Designing an antibody Fv against elongation factor 1-beta

Our target is elongation factor 1-beta from Pyrobaculum calidifontis, represented by this sequence: MSAEVALVYRVLPESVEVDVEKLKEAIVNRLAPKYKVDKVEVEEIGFGIKALRFYIRMPESDEYSSDEVEEILRSVEGVGGFELEYFSRLSF

The starting antibody Fv is: VH: QVQLVQSGAEVKKPGASVKVSCKAFGYTFTKSWIHWVRQAPGQGLEWVGWIKGRSGGTNYAQKFQGRVTMTRDTSISTAYMELSRLRSDDTAVYYCARSYDFGLDLDIWGQGTMVTVSS VL: DIQMTQSPSSVSASVGDRVTIACRASESILINLNWYQQRPGKAPQLLIYAASKLHSGVPSRFSGSGSGTDFTLTINSLQPEDFATYYCQQGLSVRLTFGGGTKLEIK

In silico complex, binder last:
């Protein structure tokens, strides 16, 4: 039985004027300590827009949910949108 | 007992819409996702989409974008799938199935709802 | 979308035989592969999740293996009630996809 799950969220800044490094830090800080961010990738989309891809780990437990992660993402200033892409069980 | 119970068979004409319900029993509806999977006669399984029980957030297979709407009513632990602009190749059994928030394995399935689209 | 290819599309076997069904993903899905059994006229039932973990109540003659792109379902000592169609399904991408199915016929 896997003890942990990984979520992969793609996050778009509200505008090209959002400092993506500050946005990344704000999101990580709001997720911690409950949700661990393993990695953040920066993706060039075009037209001056950069997306952030967050690799987020949580225990396989009723206390944790993708809904709560999404509530946190909505609360962070500078987030324009987000999408859950992958939802992976992790082996131990 | 944990189960999903679906609404009864439907016969529709091309161009109509159908709304299928899926009521959950024996578990906390808001801690799970409801998936819809269809199966045309003699064919394999085709995923239509999912809805999160708690938030109502959805994701649809590309093939159904613009024609499918999934909703839920948490007060009665029920999910719905509405498919519009029906055509004959939408004739299928439509299943609802549950996954938890920590995996996309479908561990409980409804009995299926036959939707027949014919002139 | 991640494409799932099953082989063979059908197989005939005798009671007591060992049967192996293959499933291949178009890209790595790590261990996120599930197997379902569907008996004629019935809803599918989960057999195996996370590539190799038996769902509750599933007989131990069923086993799953694999990771990445290549997976197998094995039935040891085939029983008459195992006549069914078997589907694999990837559960890594939030847009689920199923294999085309393998029909198991008992001789």
């Amino acid at each position: 039985m896997s003890a942990e799950v990984a979520l992969v969220y793609r996050v778009l800044p509200e505008s090209v004027e959002v400092d993506v490094e500050k946005l990344k830090e704000a999101i990580v800080n709001r997720l911690a300590p409950k949700y661990k961010v393993d990695k953040v990738e920066v993706e060039e989309i075009g037209f001056g827009i950069k997306a952030l891809r967050f690799y987020i780990r949580m225990p396989e437990s009723d206390e944790y949910s993708s809904d709560e992660v999404e509530e946190i993402l909505r609360s962070v200033e500078g987030v324009g949108g987000f999408e859950l892409e992958y939802f992976s069980r992790l082996s131990f | 007992q944990v189960q999903l119970v679906q609404s009864g068979a439907e016969v529709k004409k091309p161009g109509a819409s159908v709304k299928v319900s899926c009521k959950a029993f024996g578990y906390t509806f808001t801690k799970s996702w409801i998936h819809w999977v269809r199966q045309a006669p003699g064919q394999g399984l085709e995923w239509v989409g999912w809805i999160k029980g708690r938030s109502g957030g959805t994701n649809y297979a590309q093939k159904f974008q613009g024609r499918v709407t999934m909703t839920r009513d948490t007060s009665i632990s029920t999910a719905y799938m509405e498919l519009s602009r029906l055509r004959s190749d939408d004739t299928a059994v439509y299943y609802c199935a549950r996954s938890y928030d920590f995996g996309l394995d479908l561990d409980i399935w409804g009995q299926g709802t036959m939707v027949t689209v014919s002139s | 979308d991640i494409q799932m290819t099953q082989s063979p599309s059908s197989v005939s076997a005798s009671v007591g035989d060992r049967v192996t069904i293959a499933c291949r993903a178009s890209e790595s899905i790590l261990i996120n592969l599930n197997w379902y059994q569907q008996r004629p006229g019935k809803a599918p039932q989960l057999l195996i999740y996370a590539a190799s973990k038996l769902h509750s109540g599933v007989p131990s003659r069923f086993s799953g293996s694999g990771s990445g792109t290549d997976f197998t379902l094995t039935i040891n000592s085939l029983q008459p009630e195992d006549f069914a169609t078997y589907y694999c399904q990837q559960g890594l991408s939030v847009r689920l996809t199923f294999g085309g199915g393998t029909k198991l016929e008992i001789k």

The target's site includes an acidic stretch of loop and helix, carrying Glu60, Asp62, Asp67 and Glu70, and a strand running from Phe82 through Ser88, followed by Arg89. Its Val5, Leu7 and Met58 add hydrophobic surface.

Residues are numbered sequentially along each chain, without an antibody numbering scheme. All structures and binding effects here are computed, and none has been tested experimentally. Each candidate modifies the working design, the best so far, which is initially the starting Fv.

1. What is the binding outcome of heavy-chain Phe102→Tyr and Leu104→Phe with light-chain Ser93→Asn? No meaningful shift is predicted, so the working design stays. Tyr102 adds contact with target Val5, but Phe104 and Asn93 simply keep their predecessors' partners, target Phe87 and Tyr86.

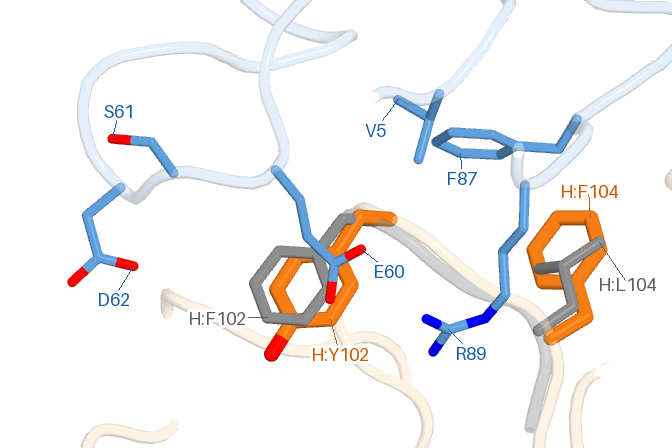
Heavy-chain Phe102→Tyr and Leu104→Phe, with old side chains gray, new ones orange, and target residues including Val5, Glu60 and Phe87 blue. Throughout, dashed lines are the polar contacts of just the one model drawn; a bond that most other predictions lack is treated as absent in the text.

2. Does heavy-chain Phe102→Gln with light-chain Leu92→Tyr make the binder stick better? No, predicted binding stays roughly where it was, and neither is kept. Gln102 hydrogen-bonds to the backbone of target Ser61, while heavy-chain Lys31 loses its packing against target Asp62. Tyr92 lies against target Tyr86 and Ser88, just as leucine does.

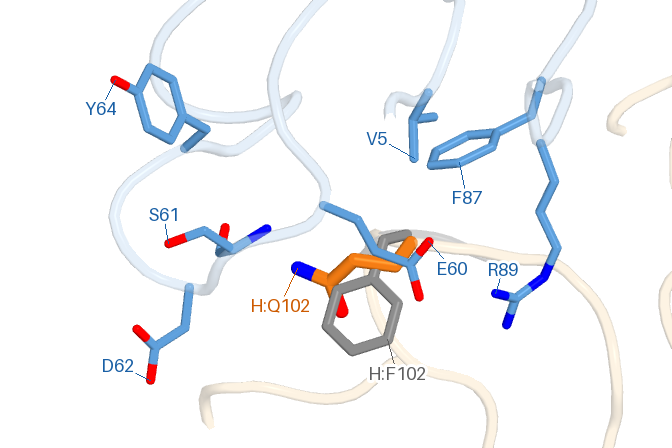
Heavy-chain Phe102→Gln near target Val5, Glu60 and Ser61.

3. With heavy-chain Phe102→Tyr and light-chain Ser93→Arg, would you call the binder stronger or weaker? Far weaker, by prediction. Arg93 only grazes target Tyr86, and heavy-chain Lys31 loses its salt bridge to target Asp62. Since candidate 1 tolerates Tyr102, suspicion falls on the arginine, although it is not tested alone.

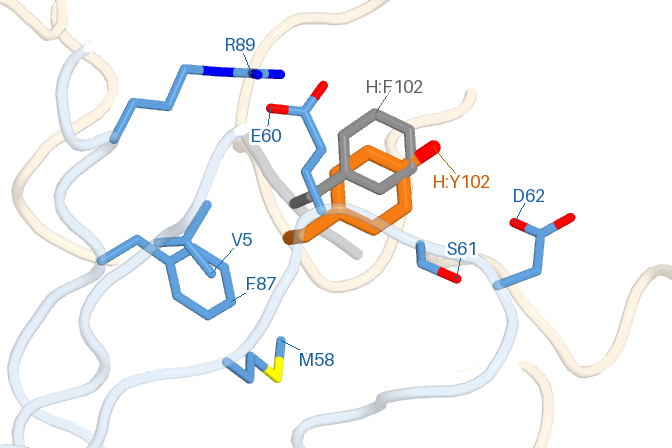
Heavy-chain Phe102→Tyr near target Val5, Glu60 and Ser61.

4. What comes of heavy-chain Asp105→Tyr with light-chain Ser93→Trp? A large reduction in predicted binding. Neutral tyrosine cannot replace the salt bridge from Asp105 to target Arg89, and heavy-chain Asp101 now sits near the like charges of target Glu60 and Asp62. Trp93 retains contact with target Tyr86, so poorer charge pairing is a plausible cause.

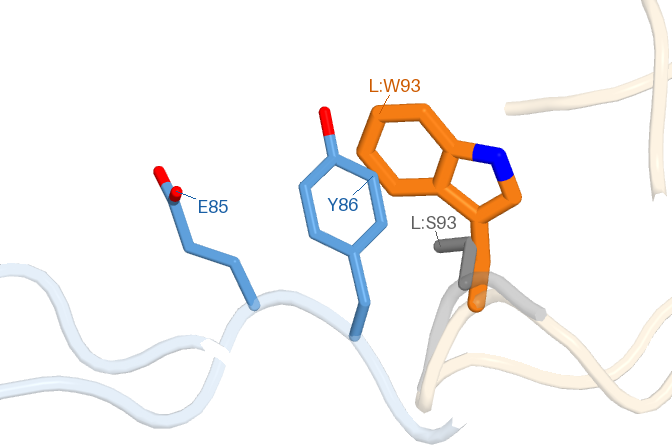
Light-chain Ser93→Trp beside target Glu85 and Tyr86.

5. Does heavy-chain Gly57→Arg with light-chain Leu92→Tyr improve binding? Yes, slightly, in the prediction, and this becomes the working design. Where glycine has no steady contact, Arg57 reaches target Glu70 and forms a salt bridge. Tyr92 preserves leucine's contacts, including the backbone hydrogen bond to target Phe87. The bridge is the visible gain, but either substitution could contribute.

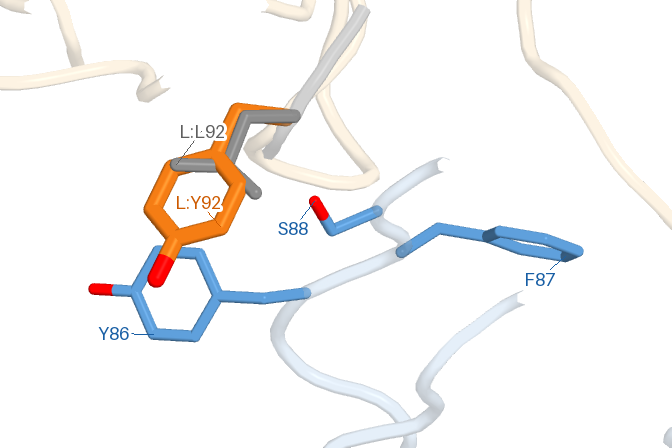
Light-chain Leu92→Tyr along target Tyr86, Phe87 and Ser88.

6. If we make heavy-chain Arg57→Tyr and Phe102→Val with light-chain Ala50→Gln, is the result stronger or weaker? Much weaker, as modelled. Tyr57 trades the salt bridge with target Glu70 for packing and a hydrogen bond to target Arg74. Val102 still touches target Glu60, and Gln50 hydrogen-bonds to target Ser91. The new contacts may not repay the loss of a charge and the ring at heavy-chain 102.

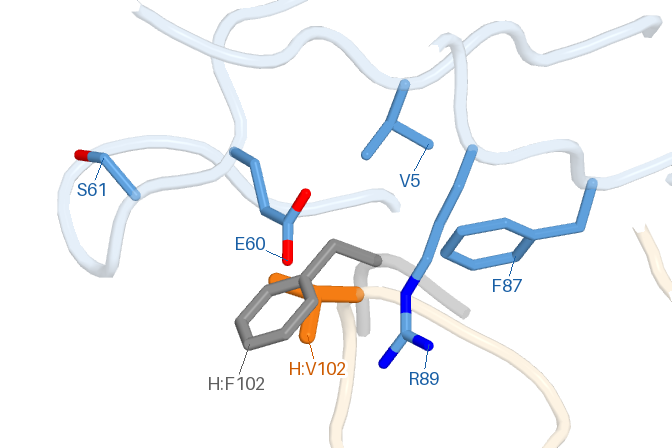
Heavy-chain Phe102→Val near target Glu60, Phe87 and Arg89.

7. How does binding respond to heavy-chain Arg57→Asn and Asp101→Tyr? With no meaningful predicted shift, so we keep neither. Asn57 holds target Glu70 through a hydrogen bond in place of the salt bridge. Tyr101 exchanges contacts with target Ser65 and Ser66 for target Ser61, Asp62 and Tyr64, and the trades appear to balance.

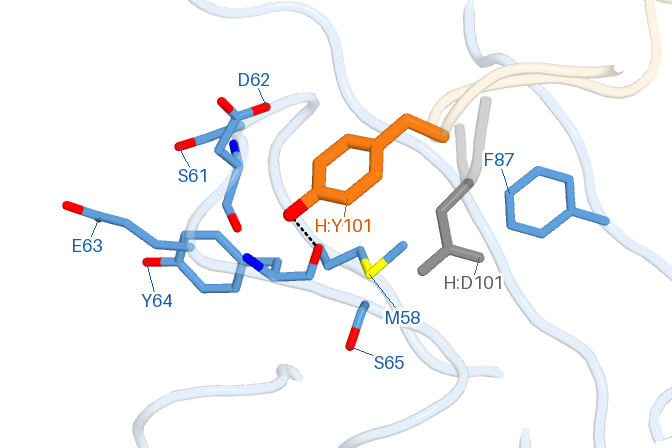
Heavy-chain Asp101→Tyr beside target Ser61, Asp62, Tyr64 and Ser65.

8. Would heavy-chain Leu104→Met with light-chain Ser93→Tyr tighten the grip? No, computed binding is about the same, and the working design stands. Met104 rests against target Phe87 and Tyr93 against target Tyr86. As in candidate 1, different side chains at these positions find the same partners.

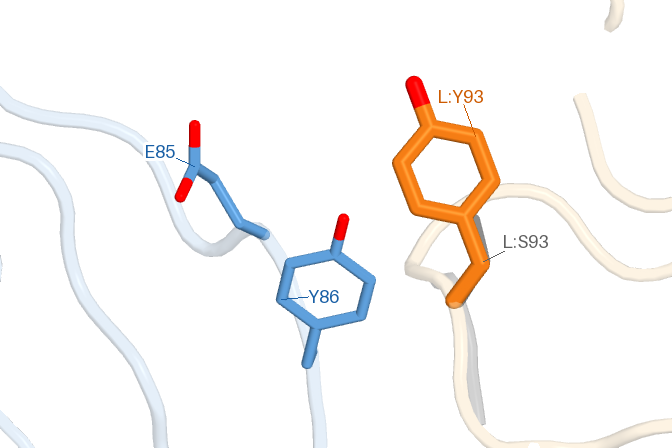
Light-chain Ser93→Tyr beside target Glu85 and Tyr86.

9. Do you expect a stronger or weaker binder from heavy-chain Gly103→Gln with light-chain Tyr49→Gln and Tyr92→Trp? The prediction is far weaker. Gln103 hydrogen-bonds to target Arg89, but that arginine loses its salt bridge with heavy-chain Asp105, its packing with light-chain Tyr49 and its backbone hydrogen bond with light-chain Asn32. This disruption probably outweighs the contact Trp92 adds with target Phe87.

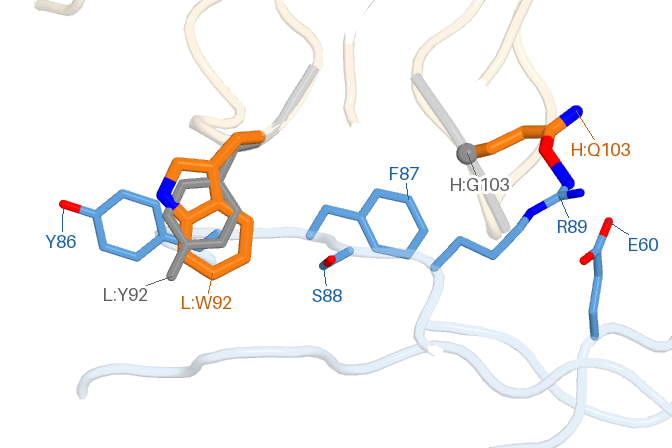
Light-chain Tyr92→Trp and heavy-chain Gly103→Gln around target Tyr86, Phe87 and Arg89.

10. What is the outcome of heavy-chain Lys52→Gln with light-chain Asn32→Glu and Val94→Tyr? A predicted improvement, and all three enter the working design. Glu32 keeps asparagine's hydrogen bonds and adds a salt bridge to target Arg89. Tyr94 extends to target Leu7 and Phe87, while heavy-chain Phe102 gains target Leu7, Met58 and Tyr64. Together these gains seem to outweigh the loss of Lys52's salt bridges to target Asp67 and Glu70, where Gln52 only hydrogen-bonds to the latter.

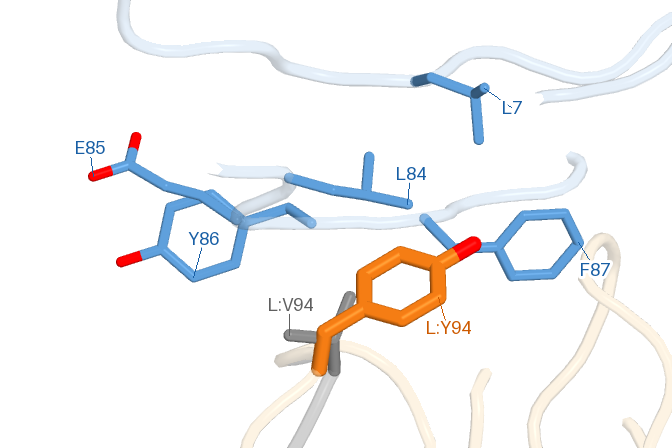
Light-chain Val94→Tyr among target Leu7, Leu84 and Phe87.

11. Do light-chain Leu30→Asp and Tyr94→Val help the binder stick? No, they make predicted binding much worse. Asp30 largely gives up leucine's contact with target Leu90, and Val94 falls short of target Leu7 and Phe87. Both remove hydrophobic contact, a likely cost that we cannot divide between them.

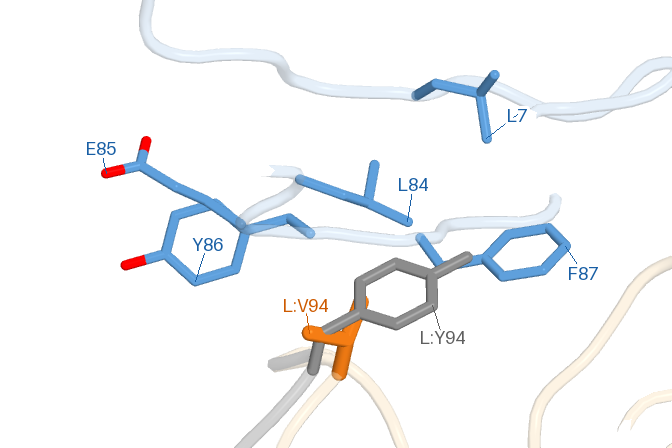
Light-chain Tyr94→Val among target Leu7, Leu84 and Phe87.

12. Would heavy-chain Arg57→Asn and Asp105→Glu leave the binder stronger or weaker? Neither; it is predicted to be comparable and is not carried forward. Glu105 preserves the salt bridge to target Arg89, suggesting that either acid serves. Asn57 scarcely reaches target Glu70, so Arg57's bridge appears dispensable here.

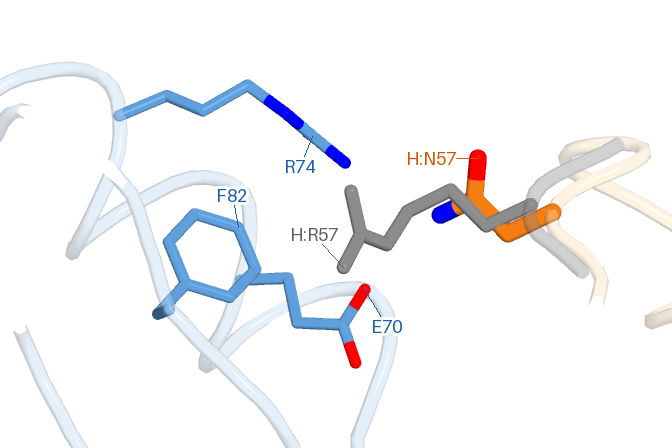
Heavy-chain Arg57→Asn near target Glu70, Arg74 and Phe82.

13. What happens with heavy-chain Phe102→Val and light-chain Tyr94→Leu? Predicted binding falls sharply. Val102 loses target Val5, Tyr64 and Ser65. Leu94 loses target Leu7 and Phe87, along with the backbone hydrogen bond to target Glu85. Both replacements are hydrophobic, so size and shape probably matter too.

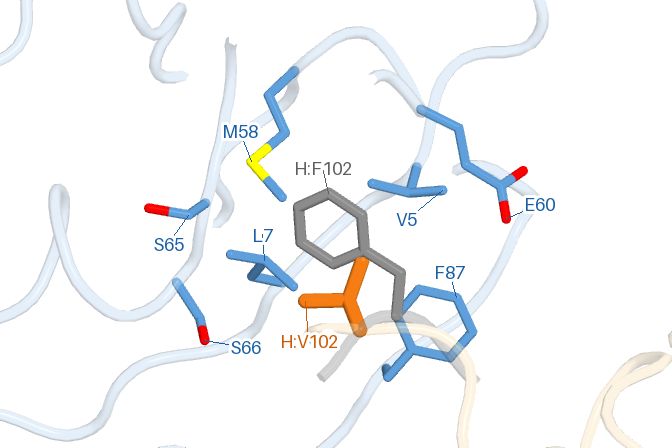
Heavy-chain Phe102→Val among target Val5, Leu7, Met58 and Phe87.

14. Do heavy-chain Gln52→Arg and Asp101→Gln make the binder stick better? Yes, predicted binding improves, and both join the working design. Arg52 forms salt bridges with target Asp67 and Glu70 and a hydrogen bond with target Ser66. Gln101 leaves that serine to hydrogen-bond with target Asp62, which also regains its bridge to heavy-chain Lys31. Adding a positive charge and removing a negative one both plausibly suit this acidic patch.

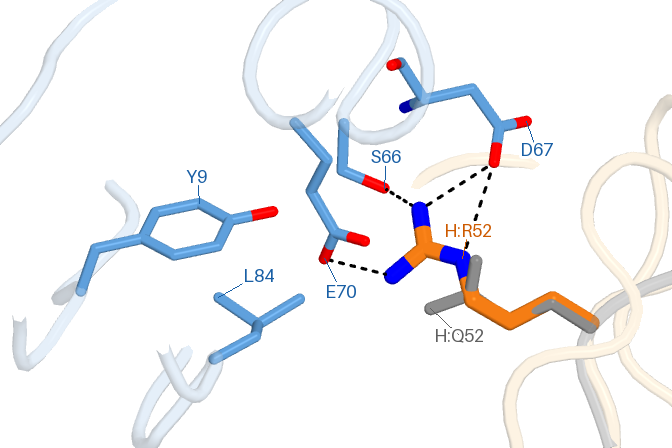
Heavy-chain Gln52→Arg near target Ser66, Asp67 and Glu70.

15. With heavy-chain Arg52→Lys and light-chain Tyr94→Thr, would you say stronger or weaker? Neither; modelled binding is comparable, and the working design stays. Lys52 retains the bridges to target Asp67 and Glu70. Thr94 loses target Phe87 but hydrogen-bonds to the backbone of target Leu84, a possible compensation that valine and leucine side chains cannot offer.

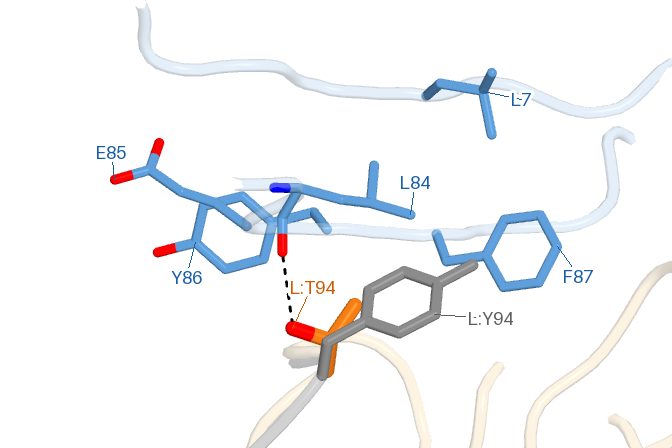
Light-chain Tyr94→Thr beside target Leu84, Glu85 and Phe87.

16. What is the effect of heavy-chain Arg57→Gly with light-chain Glu32→Asn and Tyr92→Leu? A large predicted reduction. Gly57 lets go of target Glu70 and Phe82, Asn32 lacks the salt bridge to target Arg89, and Leu92 misses target Phe92. These losses may add up, and no one substitution can take the blame.

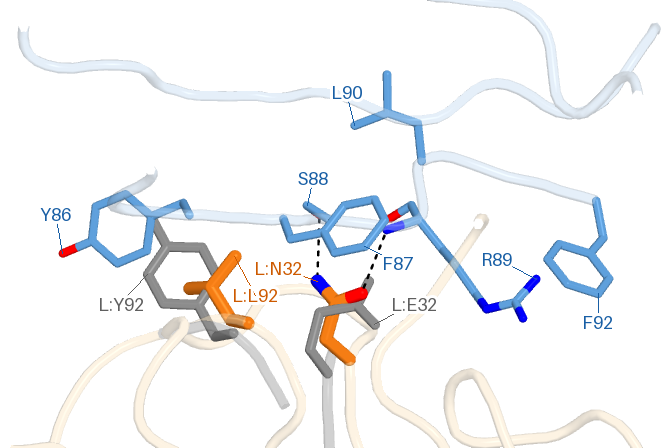
Light-chain Tyr92→Leu and Glu32→Asn near target Tyr86, Arg89 and Phe92.

17. Does binding improve with heavy-chain Arg52→His and Arg54→Lys plus light-chain Glu32→Met? No, it is predicted to be far worse. The binder's placement is too uncertain for new contacts to explain this. The replaced residues form salt bridges with target Asp67, Glu70 and Arg89, and mostly neutral histidine and uncharged methionine would presumably struggle to maintain them.

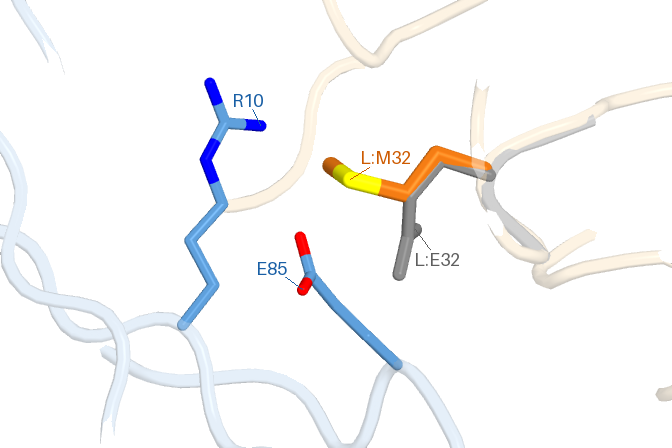
Light-chain Glu32→Met with target Arg10 and Glu85, the earlier binder superimposed on the new pose.

18. Would heavy-chain Arg54→Asn and Gly103→Leu give a stronger or weaker binder? Weaker, by prediction. Asn54 reduces a salt bridge with target Asp67 to a hydrogen bond. Leu103 gains contact with target Glu60 and Phe87, but heavy-chain Gln101 loses its bond to target Asp62. The lost charge, or added bulk in the loop, could be responsible.

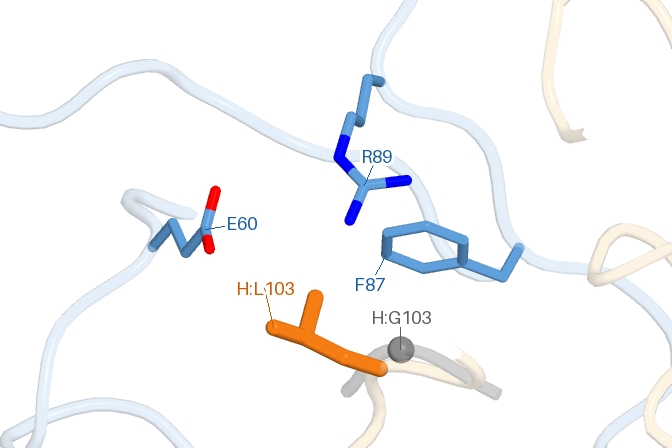
Heavy-chain Gly103→Leu near target Glu60, Phe87 and Arg89.

19. What follows from heavy-chain Arg52→Lys with light-chain Glu32→Asn and Tyr92→Leu? A steep drop in predicted binding. Lys52 now bridges only to target Glu70, Asn32 forfeits the bridge to target Arg89, and Leu92 loses target Ser88 and Phe92. Candidate 15 tolerates the lysine and candidate 16 shares both light-chain substitutions, so that pair is the likelier cause.

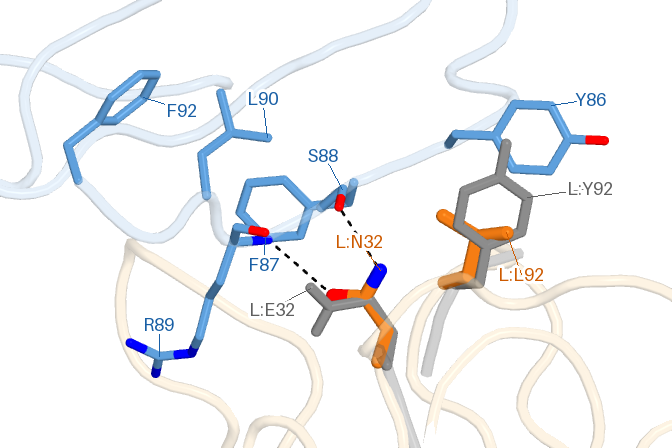
Light-chain Glu32→Asn and Tyr92→Leu near target Ser88, Arg89 and Phe92.

The best design overall is candidate 14, predicted to bind far better than the start, with a confidently modelled interface. It carries heavy-chain Lys52→Arg, Gly57→Arg and Asp101→Gln, and light-chain Asn32→Glu, Leu92→Tyr and Val94→Tyr.

Its sequence is: VH: QVQLVQSGAEVKKPGASVKVSCKAFGYTFTKSWIHWVRQAPGQGLEWVGWIRGRSGRTNYAQKFQGRVTMTRDTSISTAYMELSRLRSDDTAVYYCARSYQFGLDLDIWGQGTMVTVSS VL: DIQMTQSPSSVSASVGDRVTIACRASESILIELNWYQQRPGKAPQLLIYAASKLHSGVPSRFSGSGSGTDFTLTINSLQPEDFATYYCQQGYSYRLTFGGGTKLEIK

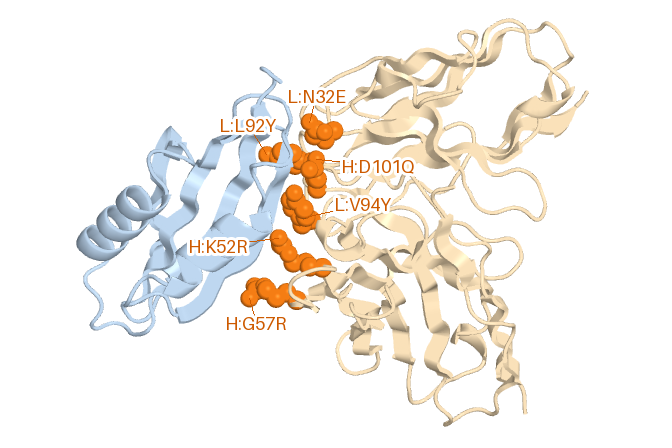
The whole final complex, with the target pale blue, the binder pale orange and side chains that differ from the start as orange spheres.

So what does this target want? Opposite its Asp67 and Glu70, the predictions favor positive charge: arginine or lysine at heavy-chain 52 and arginine at heavy-chain 54. Heavy-chain 57 accepts arginine or asparagine, and neutral glutamine suits heavy-chain 101. Around target Arg89 they favor acids, with glutamate at light-chain 32 and aspartate or glutamate at heavy-chain 105.

For the hydrophobic surfaces, they favor phenylalanine at heavy-chain 102 against target Val5, Leu7 and Met58, and leucine at light-chain 30 against target Leu90. Light-chain 92 and 94 hold the target's strand through backbone hydrogen bonds, with tyrosine favored at the former and tyrosine or threonine at the latter.

The predictions argue against removing the acids around target Arg89, shrinking heavy-chain 102 to valine, enlarging heavy-chain Gly103, or placing arginine or tryptophan at light-chain 93 and valine or leucine at light-chain 94. Because every candidate combines substitutions, each of these preferences remains an inference.